# Designing a minibinder for a bacterial surface-adhesin protein E-like domain-containing protein

Target sequence: MKIKNVRSIICLVLFFLFANQAWAADWIFYTSSNIGKEYYDKTSIKKVDKNIVSVWIKIILNEDAKTNNFLSLRSIGKAPRHPDMLNHQLMLIEIDCVNDKVKSSHMTINDAKGVVVAPEPKSFIGKWNAIPFDSNADKLKNIVCSAGKSLKTIKK

Starting minibinder: DVYDTIHFMLMNGYSVSAVASYVDSFMSKKGPNITEEEYTIIRELLKAIIDVFEDDPDMEEAVRTARRLLRRLRRLR

Computed backbone of the complex, before any changes:
């Protein structure tokens, strides 16, 4: 019982770990916002439901975003030692390509080495929000929803 | 909740001076009824404003306000 389940689990875990570690993220710039420069990981684009695509994004924080996050974190005793340690934000974004909605499922702030220095607050429960026309989320939607169509078209 | 308001303002592009003004108003309304948690949050925010901006000439008024509020906060204890 344990041995059979462990072998199956090990194969699945090794496949996911090997796929992720063997293929480094491919960060493509797609927009600038008031908090920084935003990139999506081309290799992370997945169809997670009939109309829903997920993608990882990275936001390299500008100086104002570092400062504002630092002040907020300092007020509750959770700030790193220096604002510059708040290097980038990682977010898992889900997009409903039919209803034009977006949700963030995960969010962290990381130092330059990729170490998490501010995890997602517990009150941050991803909610589906409408995507405004011509917004940064709209740009991301056009990229990842088009990729989903291309994958379906390639299948024979 | 004082932290939720501070956090909302910082994430939505309010100036540090506007945040300090909110804190000033909050302290005036609560007076001696300020809780230990509220006291700690406000103290740490005001210290952070000073630490980050004390050498920034554009932020002199915000720092001056933060120092004044921090002194007043200590007297509430």
């Amino acid at each position: 019982m344990k041995i059979k389940n462990v072998r199956s689990i090990i194969c699945l875990v090794l496949f996911f770990l090997f796929a992720n570690q063997a293929w480094a993220a491919d960060w493509i710039f797609y927009t600038s916002s008031n908090i920084g420069k935003e990139y999506y990981d081309k290799t992370s684009i997945k169809k997670v439901d009939k109309n829903i695509v997920s993608v990882w994004i990275k936001i390299i924080l500008n100086e104002d975003a570092k400062t504002n996050n630092f002040l907020s974190l300092r007020s509750i005793g959770k700030a790193p030692r220096h604002p510059d340690m708040l290097n980038h934000q990682l977010m898992l974004i889900e997009i409903d390509c039919v209803n034009d909605k977006v949700k963030s499922s995960h969010m962290t702030i990381n130092d330059a080495k990729g170490v998490v220095v501010a995890p997602e607050p517990k009150s941050f429960i991803g909610k589906w929000n409408a995507i405004p026309f011509d917004s940064n989320a709209d740009k991301l939607k056009n990229i990842v929803c088009s990729a989903g169509k291309s994958l379906k078209t390639i299948k024979k | 909740d004082v932290y939720d308001t501070i956090h909302f303002m910082l994430m939505n592009g309010y100036s540090v001076s506007a945040v300090a003004s909110y804190v000033d108003s909050f302290m005036s309304k609560k007076g001696p009824n300020i809780t230990e948690e509220e006291y700690t949050i406000i103290r740490e925010l005001l210290k952070a404003i000073i630490d980050v901006f004390e050498d920034d000439p554009d932020m002199e008024e915000a720092v001056r306000t933060a120092r004044r509020l921090l002194r007043r906060l200590r007297r509430l204890r």

Every structure and binding outcome described here was predicted by computer, and none was measured.

## Binder helices 1 and 3 on the target's helical face

The first mutant, H7D, I41V and E44F, was predicted to bind far worse than the starting design, which remained the incumbent. In binder helix 1, H7 had hydrogen-bonded to target S72. In helix 3, E44 had rested against target S75, which I41 only grazed. The mutant had no reliable placement, so its contacts were unknown, but a bulky phenylalanine may have been a poor partner for the small, polar serine.

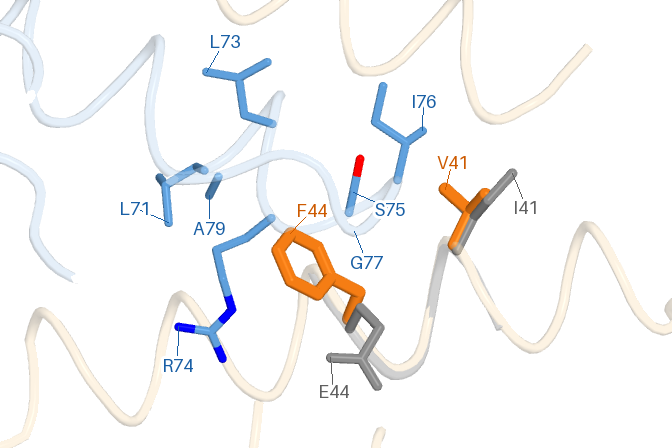
E44F and I41V near target S75, overlaid on the incumbent's pose, with old side chains in gray, new ones in orange and target residues in blue. Dashes in these pictures mark polar contacts in a single prediction; the text goes by what most predictions agree on, which may be fewer bonds.

With L10M, V16I and I41L, predicted affinity fell sharply. Binder M10 still lay against target N68, L71 and S72, but the backbone hydrogen bond from this position to N68 was gone, and binder M11 lost target N68 and N69. I16, in binder helix 2, and L41 barely reached the target. Even these conservative edits seemed to loosen the end of helix 1.

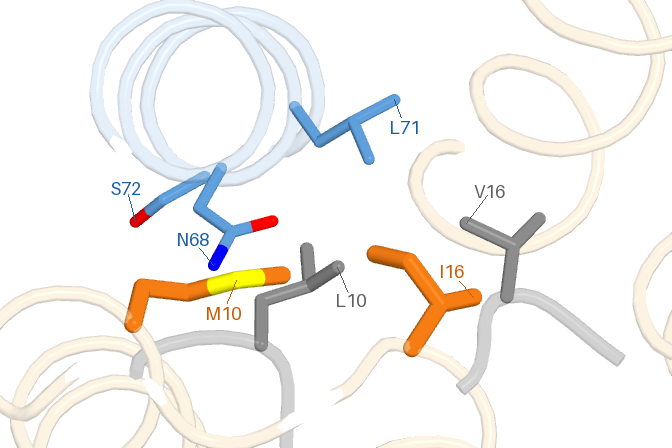
L10M and V16I beside target N68, L71 and S72.

K47R, A48L and V52A, all in helix 3, brought a large predicted loss. Binder A48 had sat against target R74, with K47 just brushing it, while V52 had packed against target F70. No dependable pose emerged. Shrinking the valine may have removed useful hydrophobic contact.

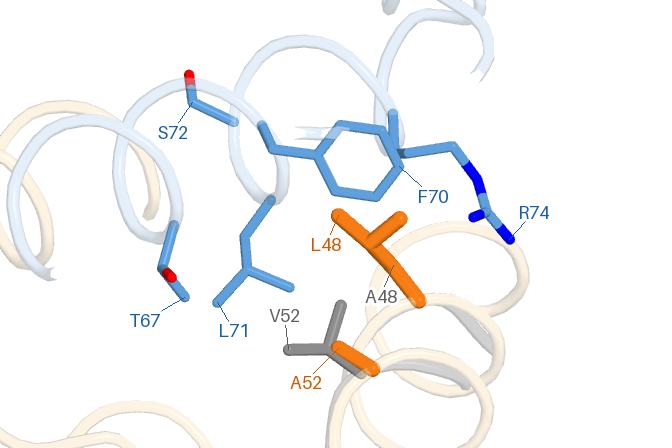
A48L and V52A near target F70 and R74, superposed on the incumbent's pose.

The mutant carrying L10Q, M11F and E44D was expected to be a much weaker binder. Binder L10 and M11 had together covered target N68, N69, L71 and S72. The new arrangement was unresolved, though making position 10 polar and position 11 more rigid could have disturbed that patch, and the shorter D44 might not have reached target S75.

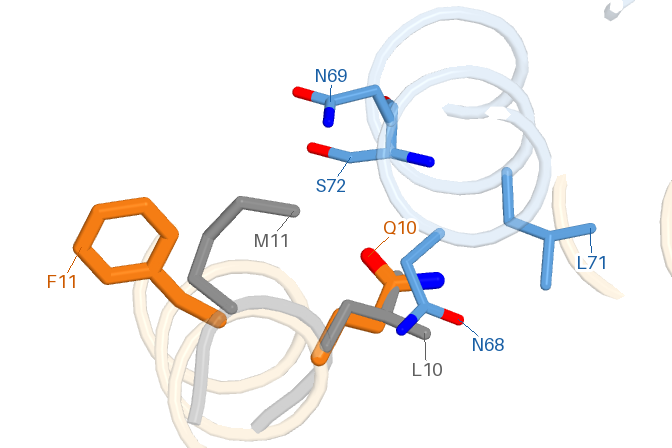
M11F and L10Q near target N68, N69, L71 and S72, drawn on the incumbent's pose.

Under L10M, I41M and A48P, the modelled interface deteriorated severely. This mutant also lacked a credible pose. Proline cannot donate a helical backbone hydrogen bond, so it may have distorted helix 3 where binder A48 had met target R74, although neither methionine could be ruled out.

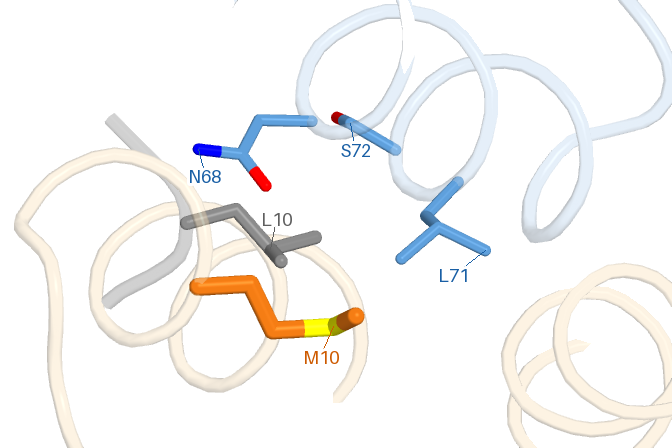
L10M beside target N68, L71 and S72, overlaid on the incumbent's pose.

## Around target N69, S72 and R74

M11Q, E44A and K47E left predicted affinity about the same, and the starting design stayed the incumbent. Binder Q11 only grazed target N69, where methionine had packed against both N68 and N69. A44 still met target S75, and E47 remained at the fringe of target R74. In this pose, apparently, neither the methionine nor the particular charges at 44 and 47 were essential.

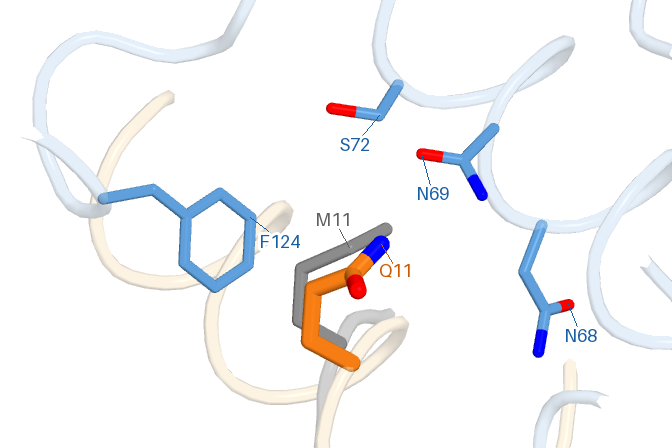
M11Q near target N68, N69 and S72.

The combination of H7N, E44Q and D51Y was predicted to bind better and became the incumbent. Binder N7 kept the hydrogen bond to target S72, and Q44 stayed against target S75. Position 51 exchanged a salt bridge with target R74 for tyrosine packing against target F70. Aromatic packing can be worth more than an exposed ion pair, but no edit was tested alone.

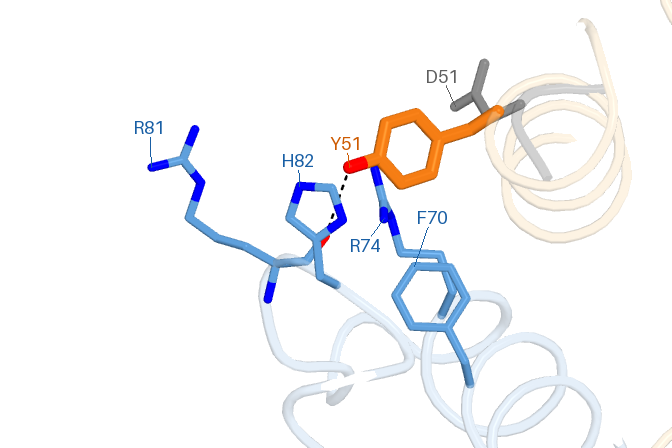
D51Y with target F70 and R74.

Y3W, Q44E and Y51E produced no clear predicted change and were not kept. Binder Y3, in helix 1, had hydrogen-bonded to target S72 and packed against S72 and I76. W3 kept those partners, added hydrogen bonds to the S72 backbone and to S75, and reached target P121. E44 still touched S75, while E51 traded target F70 for the R74 salt bridge. Binder M11 moved from target N68 and N69 to M107, and binder N12 gained a backbone hydrogen bond to target N34. These gains and losses may have cancelled.

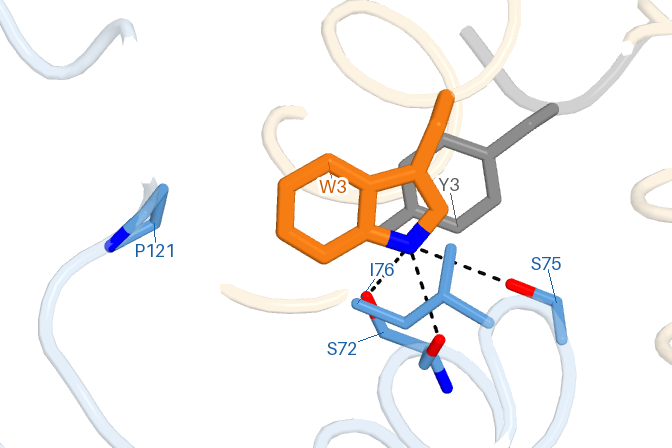
Y3W among target S72, S75, I76 and P121.

Predicted affinity decreased steeply with Y3M, N7Q and I41R. Binder M3 gave up the tyrosine's hold on target S72 and I76 and only skimmed S75. Binder L45 also lost target L71, and M11 lost target N68. New contacts did not compensate: Q7 kept its bond to target S72 while reaching S123 and P121, and R41 packed against I76. Losing the ring at position 3 was a plausible cause, though the contacts did not settle it.

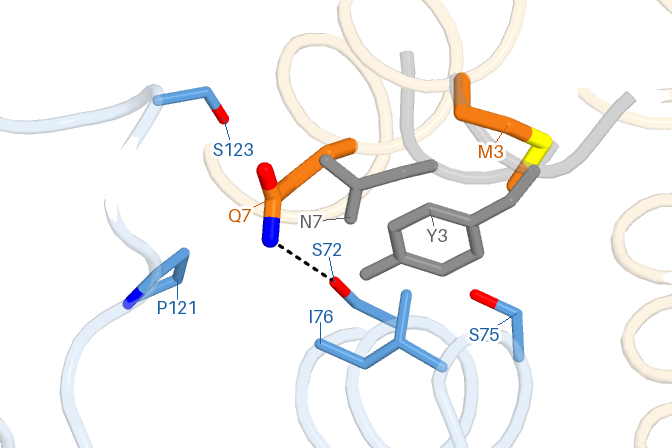
N7Q and Y3M near target S72, I76, P121 and S123.

Y3F, L10F and A48Y yielded a predicted gain, and this mutant replaced the incumbent, retaining N7, Q44 and Y51. The binder shifted on the target. F3 lost the hydrogen bond to target S72 but packed against S72, I76 and P119. F10 lay across target N68, N69 and S72, giving up L71 and the backbone bond to N68. Y48 both packed against and hydrogen-bonded to target R74, as suits a ring bearing a hydroxyl.

The shift also changed the partners of unedited residues. Binder D4 now engaged the target loop from P121 to S123, and N7 left target S72 for the backbone of P119. M11 moved onto the target strands around Q89 and M107. The gain probably reflected this whole rearrangement, and no single edit could be credited.

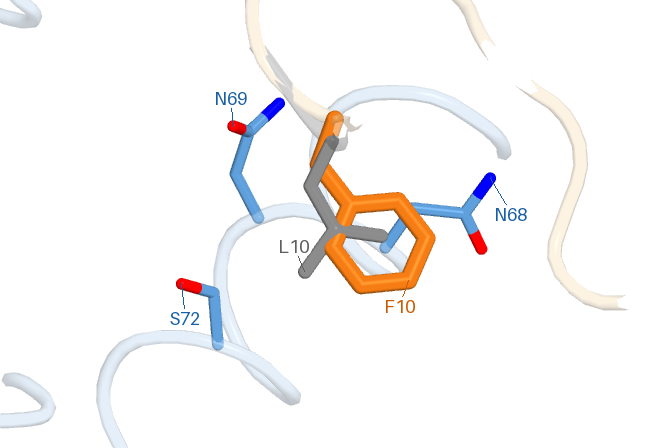
L10F against target N68, N69 and S72, with the previous binder overlaid on the new pose.

## Binder helix 1 and the target's loops and strands

D4E, F8Q and F10I caused a large predicted loss. Binder D4 had hydrogen-bonded to the backbone of target K122 and S123 and to the S123 side chain. F8 had nestled against target M107, P121 and F124. The mutant could not be placed reliably. Lengthening the aspartate may have spoiled its geometry, while the other edits stripped rings from the contact face of helix 1.

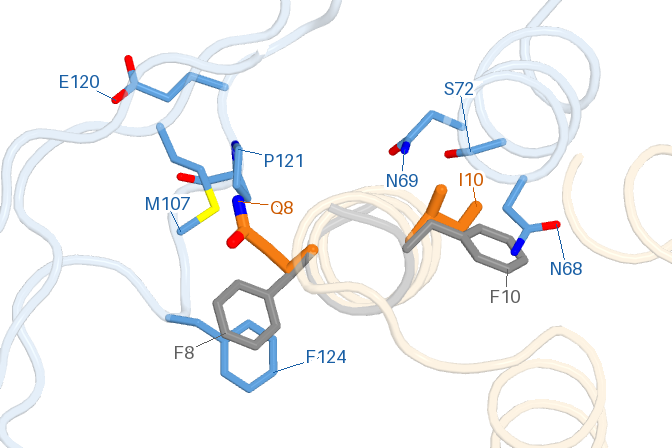
F10I and F8Q near target N68, S72, M107 and F124, superposed on the incumbent's pose.

The modelled interface deteriorated badly with F3I, G13A and L45R. Binder G13, in the loop after helix 1, had made a backbone hydrogen bond to target N34, and L45 had packed against target L71. With no trustworthy pose, the cause stayed open. Alanine may have restricted the loop, arginine put charge beside a leucine, and isoleucine lacked the broad surface of F3.

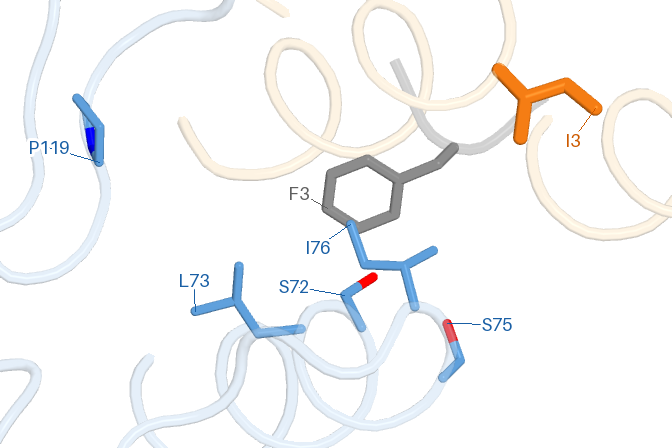
F3I near target S72, I76 and P119.

M11R, L45K and I49M made a mutant expected to bind far more weakly. Binder M11 had packed among target Q89, M107, T108, I109 and P121, with backbone hydrogen bonds to N69 and Q89. L45 had covered target L71, which I49 merely brushed. The pose was again uncertain, but placing positive charges at largely nonpolar contacts was probably costly.

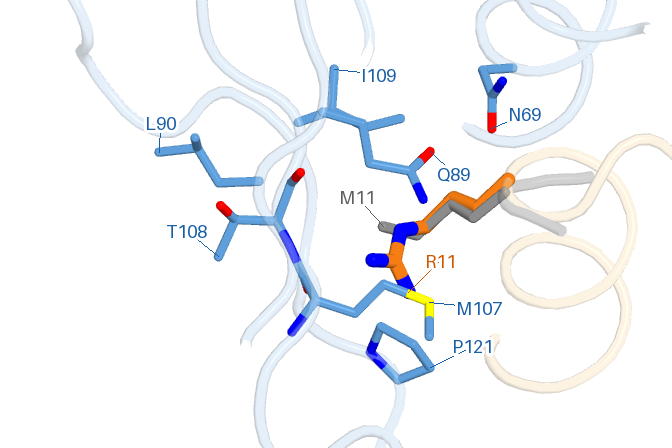
M11R near target Q89, M107, I109 and P121, drawn on the incumbent's pose.

## Target F124, S123 and the helical face

For F8Y, T40H and F53T, predicted affinity dropped substantially. Binder F53, in helix 3, had packed against target T67 and L71, whereas T40 had hardly touched target S75. No convincing complex formed in the model. Threonine may have been too small to replace F53, or the added hydroxyl at position 8 may have fitted poorly among target M107, P121 and F124.

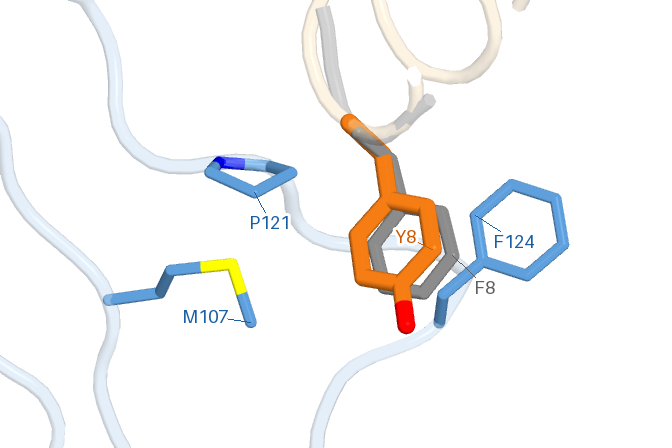
F8Y with target M107, P121 and F124, overlaid on the incumbent's pose.

D4M, Y48E and I49L were predicted to make binding much worse. The new contacts could not be established, but methionine lacked the carboxylate that binder D4 had offered the target loop. Glutamate might have paired with target R74, yet it removed the ring that Y48 had laid against that residue.

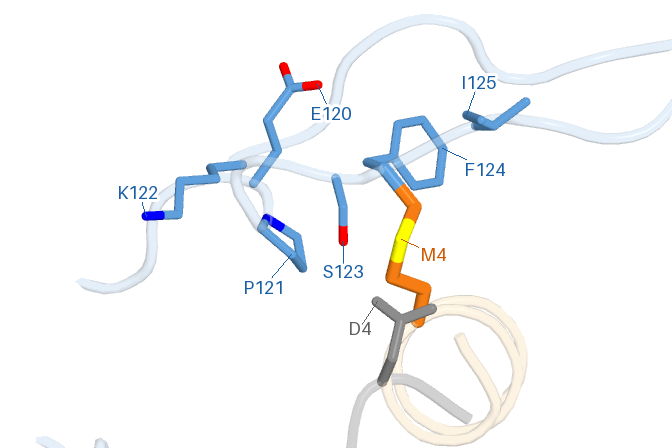
D4M beside target P121, K122 and S123.

The mutant with F3L, N7H and F10L was expected to be a far weaker binder. It had no reliable pose, having replaced the rings flanking target S72 and the asparagine bonded to the target P119 backbone. H7 and L10 had both been present in the starting design, which suggested either that leucine was inadequate at position 3 or that these residues no longer suited their surroundings.

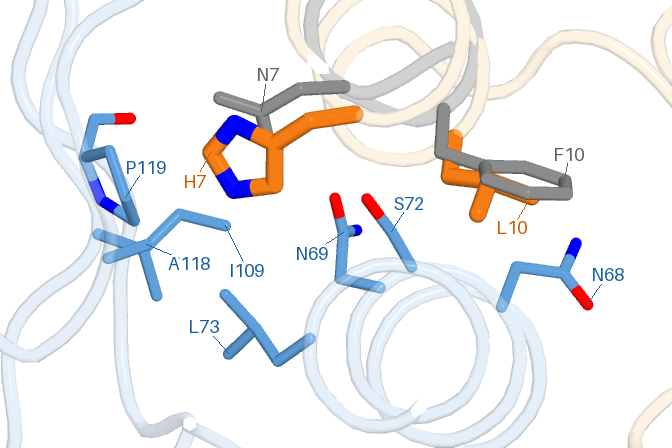
F10L and N7H near target N68, S72 and P119, superposed on the incumbent's pose.

## The whole interface

The best design carried Y3F, H7N, L10F, E44Q, A48Y and D51Y. It was predicted to bind better than the starting design, with a confidently modelled interface.

Final minibinder: DVFDTINFMFMNGYSVSAVASYVDSFMSKKGPNITEEEYTIIRQLLKYIIYVFEDDPDMEEAVRTARRLLRRLRRLR

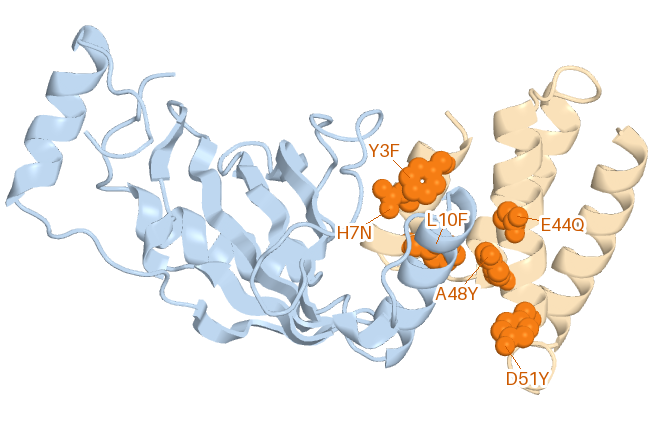
The final complex, with the target in pale blue, the binder in pale orange and side chains that differ from the start as orange spheres.

Because edits always came in groups, individual preferences remained inferences. On binder helix 1, the predictions favored aromatic rings at 3 and 10 around target S72, and phenylalanine at 8 with methionine at 11 against the hydrophobic patch around target M107 and P121. They also favored short polar side chains, D4 and N7, for hydrogen bonds to the target's P119 to S123 loop, and glycine at 13 beside target N34.

On helix 3, they favored hydrophobic L45, V52 and F53 around target L71, and tyrosine at 48 against target R74. Position 44 accepted alanine, glutamate or glutamine in the earlier designs, and Y51 was not a main contact in the final pose. The predictions argued against charges at 11 and 45, proline within helix 3, and replacing the rings at 3, 8, 10, 48 or 53 with nonaromatic side chains.